Designing a minibinder against a ribosome recycling factor domain

Target, a ribosome recycling factor domain-containing protein from Candidatus Colwellbacteria: MSNLSAFEQKLKIVTDGLREELSGIRTNRPTTKLVENVTVDYLGSILTIRQVATINIEPPRDIVITPWDKGALPMIEKALGEAGLGLSISPQGTIIRCKLPEMTQERVAELGKLVKSSAESSKIKIRMMRDEANKGVKDMKDEDEKFRTKESVQKQVDIANRTIESLVEAKLKEFQE

Starting binder, a helical protein of 74 residues: NSRRNWTPEENFELKGVALMILVSAQGAVRKGMRAARRSGNRRAYRALRKADEGLTEILSDPALFEAFADILRQ

In silico complex, binder last:
């Protein structure tokens, strides 16, 4: 029935909505964009770090800058220190390691509560949608079709709830790293 | 002439060499531009400015920079 396909799409709207909501919760994760446009004086030319080095991300909080010319390392270190990025800048042989600070435990707990609250709201929406779908099924005359539709509704709800739990787990893991 | 298999370290070092060559050439071009300006040689100045613009383009475009570095491999 097209009602089962519409129900599946409604569930997807809820889980996609949670995914979008959680993606908006800011995390303290490294990205090359934090450093790549910092300018460096290299042999009299003003270049960006992206133009003089390879930039790698080493989770959970490290940005590793490897100058293509080792002679550029002191100039890159100086530029990073002067840029005021709030990162811990540590030269290590031929690389420069930039480390983002950890979130405070209070902020991690606060964001964790927000994630869990959002997930619970989504699960409540899904429960209400299941109950509404089951009301529509009771009007069906064919008992075999009624049974199969009800079973399919519950299967789709179970999939949606597992999706929600996966989204929560992944987001909470981001806060712990 | 066939390309050989270069190690990641050799490819990385090649980028360093390419960068040094381009920046050093740009420095020499800019020295020439200053000298041409002091001597009033407008034709030399304009030619050197075009060279400077070309070097800046290579340094600013990752695809062009990689292509230049690949030429050095040969």
């Amino acid at each position: 029935m097209s009602n089962l396909s519409a129900f599946e799409q409604k569930l997807k709207i809820v889980t996609d909505g949670l995914r979008e909501e959680l993606s908006g919760i800011r995390t303290n994760r490294p990205t090359t964009k934090l450093v790549e446009n910092v300018t460096v004086d290299y042999l009299g030319s003003i270049l960006t770090i992206r133009q003089v080095a390879t930039i790698n991300i080493e989770p959970p909080r490290d940005i590793v800058i490897t100058p293509w010319d080792k002679g550029a390392l002191p100039m890159i270190e100086k530029a990073l220190g002067e840029a005021g990025l709030g990162l811990s800048i540590s030269p290590q042989g031929t690389i420069i390691r930039c480390k983002l600070p950890e979130m405070t435990q209070e902020r991690v707990a606060e964001l964790g509560k927000l994630v869990k609250s959002s997930a619970e709201s989504s699960k409540i929406k899904i429960r209400m949608m299941r109950d509404e779908a089951n009301k529509g099924v009771k009007d069906m005359k064919d008992e075999d079709e009624k049974f199969r539709t009800k079973e399919s509704v519950q299967k789709q709800v179970d999939i949606a709830n597992r999706t929600i739990e996966s989204l929560v787990e992944a987001k909470l893991k981001e806060f712990q790293e | 002439n066939s390309r050989r298999n270069w190690t990641p370290e050799e490819n990385f070092e090649l980028k360093g060499v390419a960068l040094m060559i381009l920046v050093s050439a740009q420095g020499a071009v800019r020295k020439g531009m200053r000298a041409a300006r002091r001597s009033g040689n407008r034709r030399a100045y304009r030619a050197l400015r075009k060279a400077d613009e070309g070097l800046t383009e290579i340094l600013s475009d990752p695809a062009l920079f990689e292509a230049f570095a690949d030429i050095l491999r040969q």

The target site comprises Tyr42, Ser45, Leu47, Thr54, Thr66 and Pro67 on strands, Gln51, Val52 and Lys70 on helices, and Leu43, Trp68 and Asp69 on loops. All structures and binding outcomes here are computed estimates, not measurements. Every replacement is in the binder, and each design is made from and compared with the parent, the best design so far.

Does predicted binding rise after K15F/V23T? In the binder's first helix, Lys15 rests on target Trp68, and Val23 on target Tyr42 and Leu43.

Result: No, it falls sharply, and no reliable complex emerges. Threonine may be too polar for this hydrophobic patch, or phenylalanine too rigid to replace lysine.

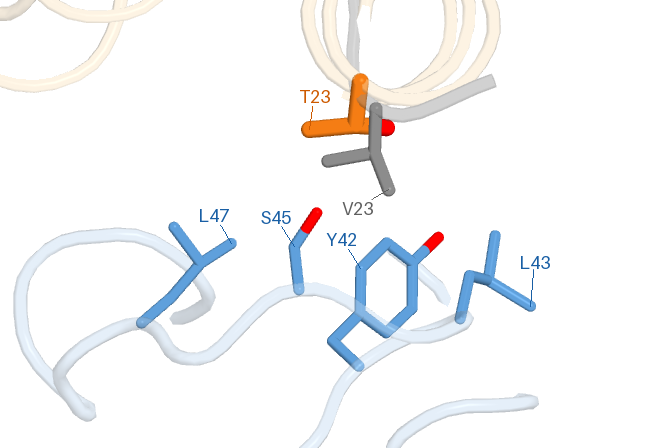
V23T laid onto the parent's pose near target Tyr42, Leu43, Ser45 and Leu47, with the old side chain gray, the new orange and target residues blue. Each close-up shows one of several predicted models, with close polar atoms joined by dashes; the text follows the consensus of the predictions, so the two can differ.

Is L19R/S24Y a predicted improvement over the parent? Both sit in helix 1, where Leu19 nestles against target Tyr42 and Val52, and Ser24 has no regular partner.

Result: No, it is a large predicted step backward, with no dependable binding mode. Arginine probably brings charge into a nonpolar contact, though the bulky tyrosine may contribute.

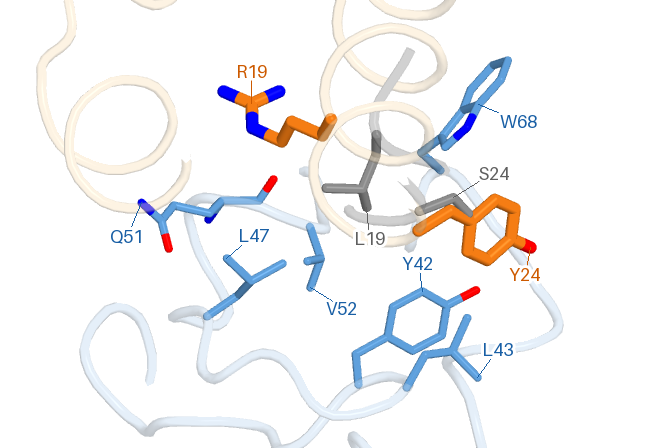
L19R/S24Y with target Tyr42, Leu43, Val52 and nearby residues.

Does F12I/V17E damage the modelled interface? Phe12, early in helix 1, covers target Thr66, Pro67 and Trp68, while Val17 makes no lasting contact.

Result: No, predicted binding holds. Ile12 keeps only Trp68, and Glu17 stays clear of the target. An aromatic ring at position 12 seems dispensable.

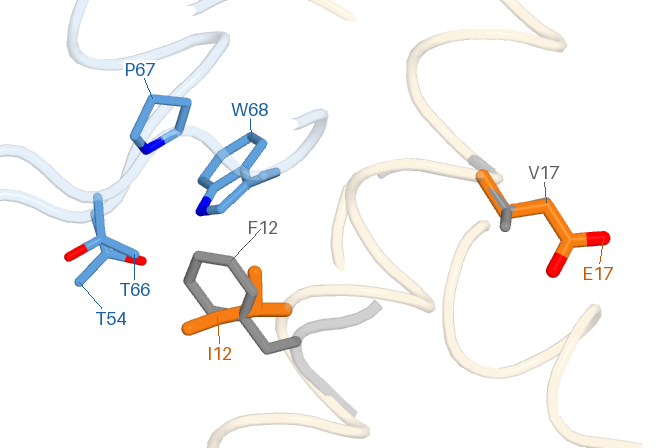
F12I/V17E with target Thr54, Thr66, Pro67 and Trp68.

Does F12M/V23L enhance predicted binding? Phe12 lies across target Thr66, Pro67 and Trp68, and Val23 against target Tyr42 and Leu43.

Result: No, it greatly reduces predicted binding and leaves the pose uncertain. Both new side chains are hydrophobic, so shape may matter: leucine is larger than valine, and methionine more flexible than phenylalanine.

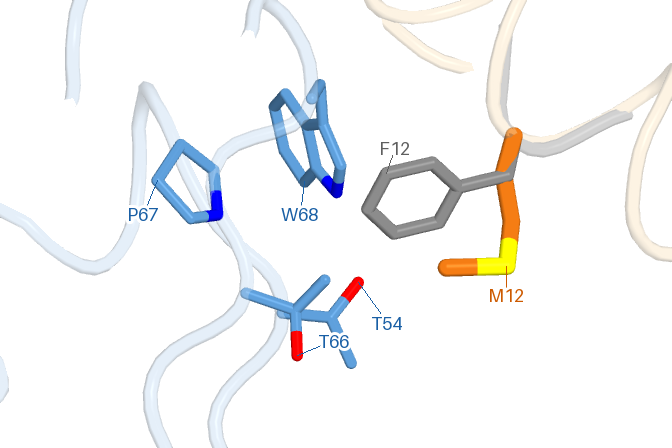
F12M laid onto the parent's pose near target Thr54, Thr66, Pro67 and Trp68.

Does V23R/Q26N/L59N gain or lose predicted affinity? Besides Val23 on its hydrophobic patch, this replaces Gln26, which hydrogen-bonds to target Ser45, and Leu59 in helix 2, whose backbone hydrogen-bonds to target Gln51.

Result: It loses much of its predicted affinity and cannot be placed reliably on the target. Removing two hydrophobic side chains while shortening a hydrogen-bonding one offers several possible causes.

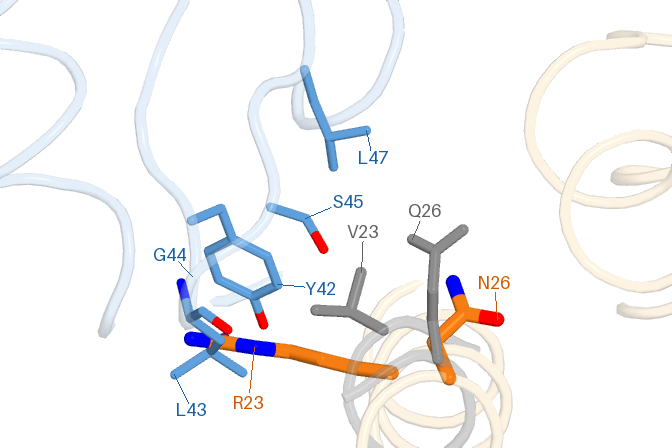
V23R/Q26N laid onto the parent's pose near target Tyr42, Leu43 and Ser45.

Is M20R/S24T/S60D predicted to bind better or worse than the parent? Met20 in helix 1 grazes target Tyr42, Leu43 and Asp69. Ser24 has no regular partner, and Ser60 in helix 2 brushes target Gln51.

Result: Better; predicted binding improves, and this becomes the parent. Arg20 forms a salt bridge with Asp69, Asp60 hydrogen-bonds to Gln51, and Thr24 lightly touches Leu43. Complementary polar pairs replacing marginal contacts plausibly explain the gain, though no single replacement can be credited.

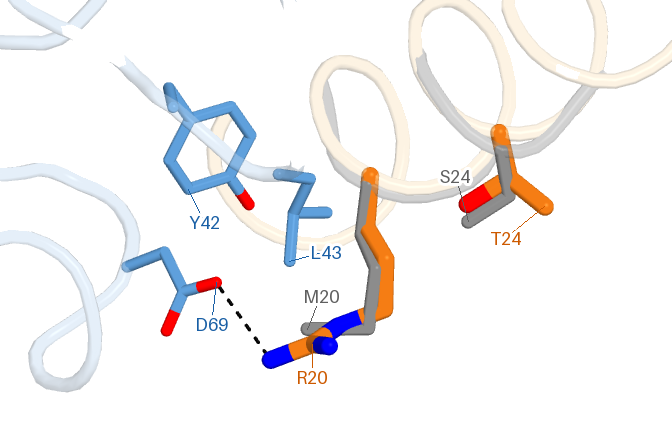
M20R/S24T with target Tyr42, Leu43 and Asp69.

Does predicted binding rise after V23N/R30N? Val23 still meets target Tyr42 and Leu43, while Arg30, farther along helix 1, only skims target Ser45.

Result: No, it falls steeply, without a trustworthy pose. Asparagine is polar and a poor helix former, so it could weaken both the hydrophobic contact and the helix.

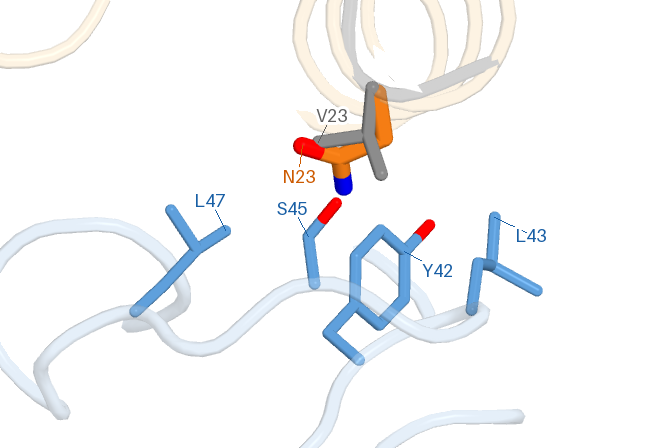
V23N laid onto the parent's pose near target Tyr42, Leu43, Ser45 and Leu47.

Is L19A/R20Q/D60K a predicted improvement? Leu19 sits against target Tyr42 and Val52, Arg20 pairs with target Asp69, and Asp60 bonds to target Gln51.

Result: No, it is predicted to be a major step backward, with no settled complex. Shrinking position 19, neutralizing 20 and reversing the charge at 60 probably undermine several contacts together.

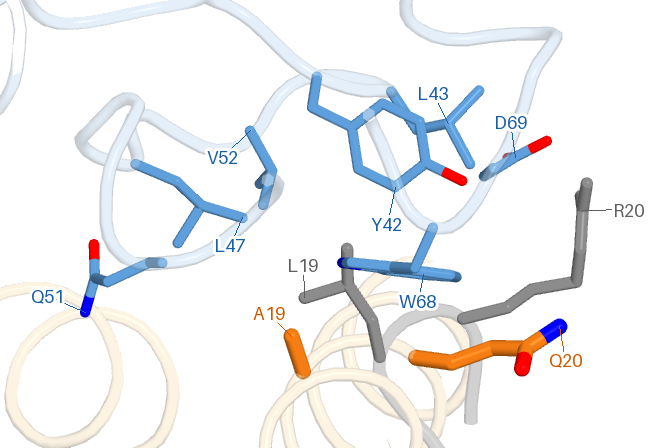
L19A/R20Q with target Tyr42, Val52, Asp69 and nearby residues.

Does F12P/L19M/R20I damage the modelled interface? These helix 1 residues engage the target from Thr66 to Trp68 (Phe12), at Tyr42 and Val52 (Leu19), and at Asp69 (Arg20).

Result: Yes, predicted binding suffers badly, and the binder's placement is unclear. Proline tends to disrupt helices and isoleucine cannot form a salt bridge, so the milder methionine replacement cannot be judged separately.

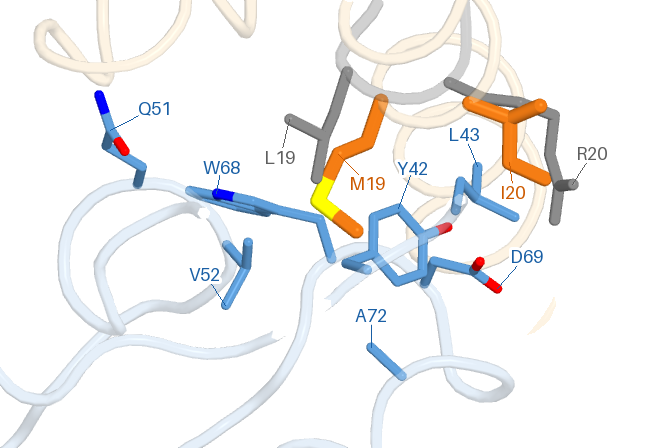
L19M/R20I with target Tyr42, Val52, Asp69 and nearby residues.

Does K15Q/L59Q enhance predicted binding? Lys15 lies along target Trp68, and the Leu59 backbone bonds to target Gln51.

Result: No, it strongly reduces predicted binding, and no convincing pose remains. Glutamine lacks lysine's charge and long hydrocarbon stem, both suited to an aromatic ring. Leucine's side chain may also help support the binder's fold.

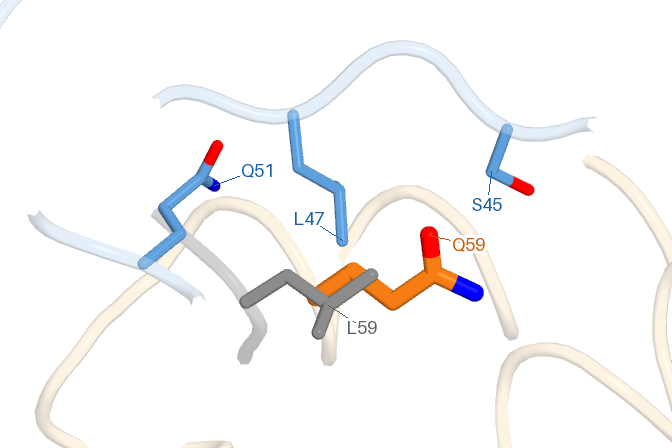
L59Q with target Ser45, Leu47 and Gln51.

Does Q26R/I71L gain or lose predicted affinity? In this parent, Gln26 only brushes target Ser45, and Ile71 in helix 3 has no consistent target contact.

Result: It gains predicted affinity and becomes the parent. Arg26 lightly touches Ser45 and Leu47, while Leu71 remains off the interface. These faint contacts do not explain the gain.

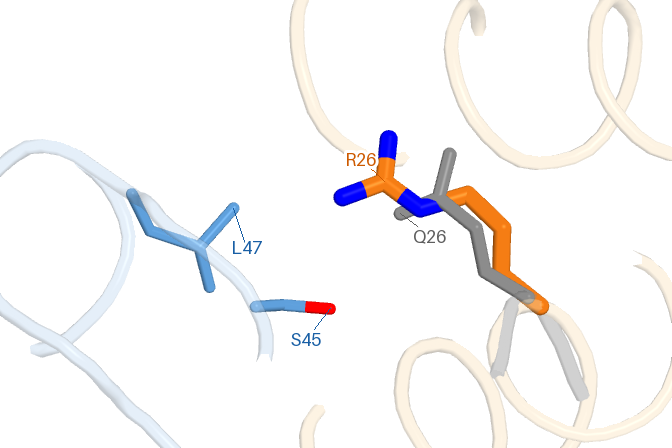
Q26R with target Ser45 and Leu47.

Is F12I/A35K predicted to bind better or worse? Phe12 still spans target Thr66, Pro67 and Trp68, and Ala35, late in helix 1, does not engage the target.

Result: Better; predicted binding improves, and both replacements carry forward. Ile12 contacts Thr66 and Trp68, Lys35 finds no partner, and binder Val23 loses target Leu43. The contacts offer no clear explanation. F12I was part of a neutral design earlier, so Lys35 or the changed background may matter.

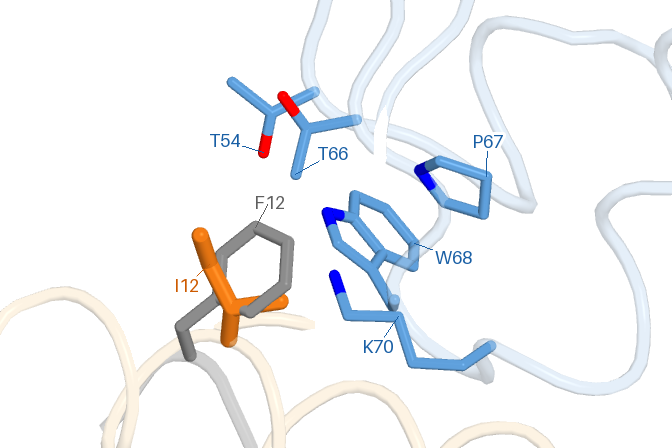
F12I with target Thr66, Pro67, Trp68 and nearby residues.

Does predicted binding rise after R26Y/L59A? Arg26 skims target Ser45 and Leu47, and Leu59 holds target Gln51 through its backbone.

Result: No, it falls. Tyr26 settles against Ser45, Ala59 keeps the backbone bond, and binder Val23 regains target Leu43. The contacts do not account for the decline, which may reflect losing arginine's charge or leucine's bulk.

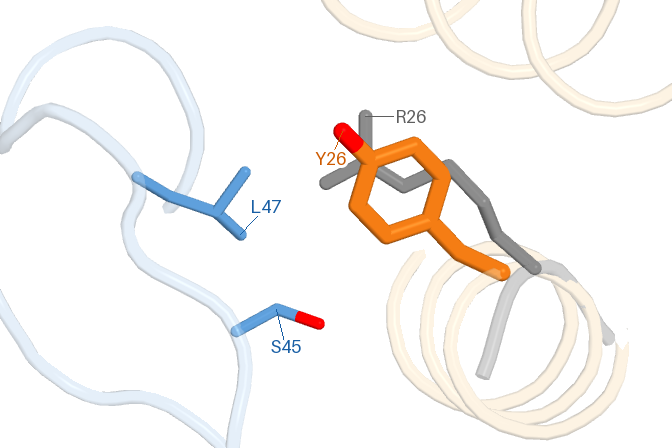
R26Y with target Ser45 and Leu47.

Is A25L/K31E a predicted improvement? Ala25 and Lys31 lie in helix 1, and neither has a steady partner on the target.

Result: No, it is predicted to be on par, and the parent stays. Neither new side chain engages the target, which may be why added bulk and a reversed charge are tolerated.

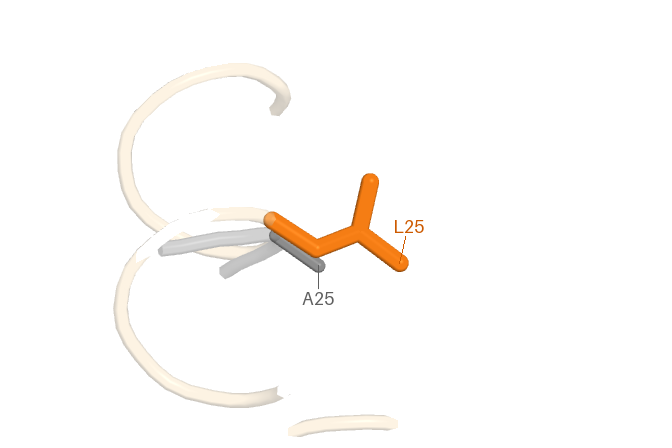
A25L, with no target residue close enough to draw.

Does L59H/D60N damage the modelled interface? These helix 2 neighbors both hydrogen-bond to target Gln51, Leu59 through its backbone.

Result: Yes, predicted binding suffers. His59 leans on Leu47 and Gln51 but loses the backbone bond, Asn60 keeps its hydrogen bond, and binder Val23 regains target Leu43. The added packing may not make up for the lost bond, leucine side chain or negative charge.

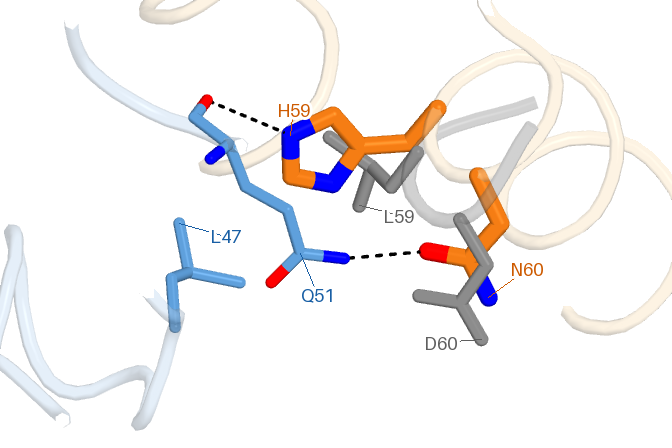
L59H/D60N with target Leu47 and Gln51.

Does K15Y/R20M/T24V enhance predicted binding? Lys15 rests on target Trp68, Arg20 pairs with target Asp69, and Thr24 grazes target Leu43.

Result: No, it greatly reduces predicted binding. Tyr15 stays on Trp68, Met20 trades the salt bridge for packing against Leu43, and Val24 still grazes Leu43. Binder Gly16 gains a backbone-to-backbone hydrogen bond with Trp68 and binder Leu19 also reaches that residue, while binder Ile12 loses Thr66. The new contacts apparently cannot offset the losses, with the salt bridge a plausible contributor.

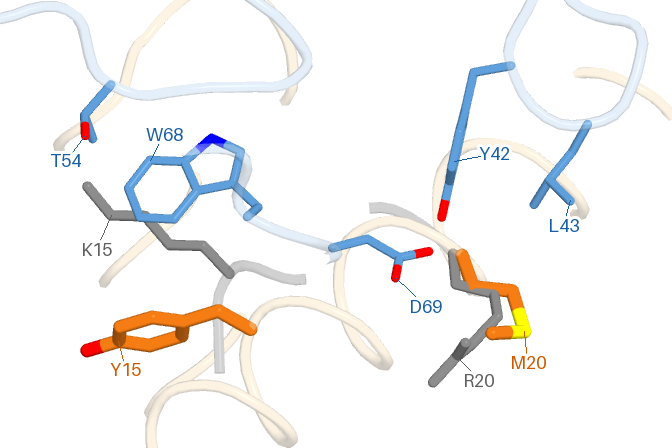
K15Y/R20M with target Leu43, Trp68, Asp69 and nearby residues.

The best design overall carries F12I/M20R/S24T/Q26R/A35K/S60D/I71L. It has a confidently modelled interface and is predicted to bind far better than the starting binder.

Final sequence: NSRRNWTPEENIELKGVALRILVTARGAVRKGMRKARRSGNRRAYRALRKADEGLTEILDDPALFEAFADLLRQ

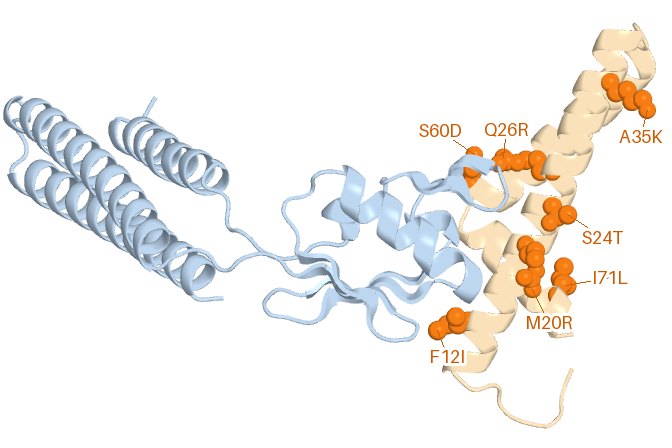
The final complex, with the target pale blue, the binder pale orange and side chains that differ from the start as orange spheres.

The predictions favor a binder that covers two aromatic residues of the target. Target Trp68 takes Ile12 (phenylalanine also serves), the long, charged Lys15, and Phe65 from helix 3, which was never varied. Target Tyr42 takes the aliphatic Leu19 and compact Val23, with Leu19 also reaching target Val52. Alongside these, the predictions favor positive Arg20 opposite target Asp69, and hydrogen bonds to target Gln51 from Asp60 and the Leu59 backbone. Arg26 is worth keeping, though its role is unclear.

Avoid proline in helix 1, polar or charged side chains at 19 and 23, and loss of the charge at 20. Every design replacing Lys15, Leu19, Val23 or Leu59 has weaker predicted binding, even with conservative choices, although each also changes something else. Positions 17, 25 and 31 appear more forgiving, and extra contacts alone do not ensure better predicted binding.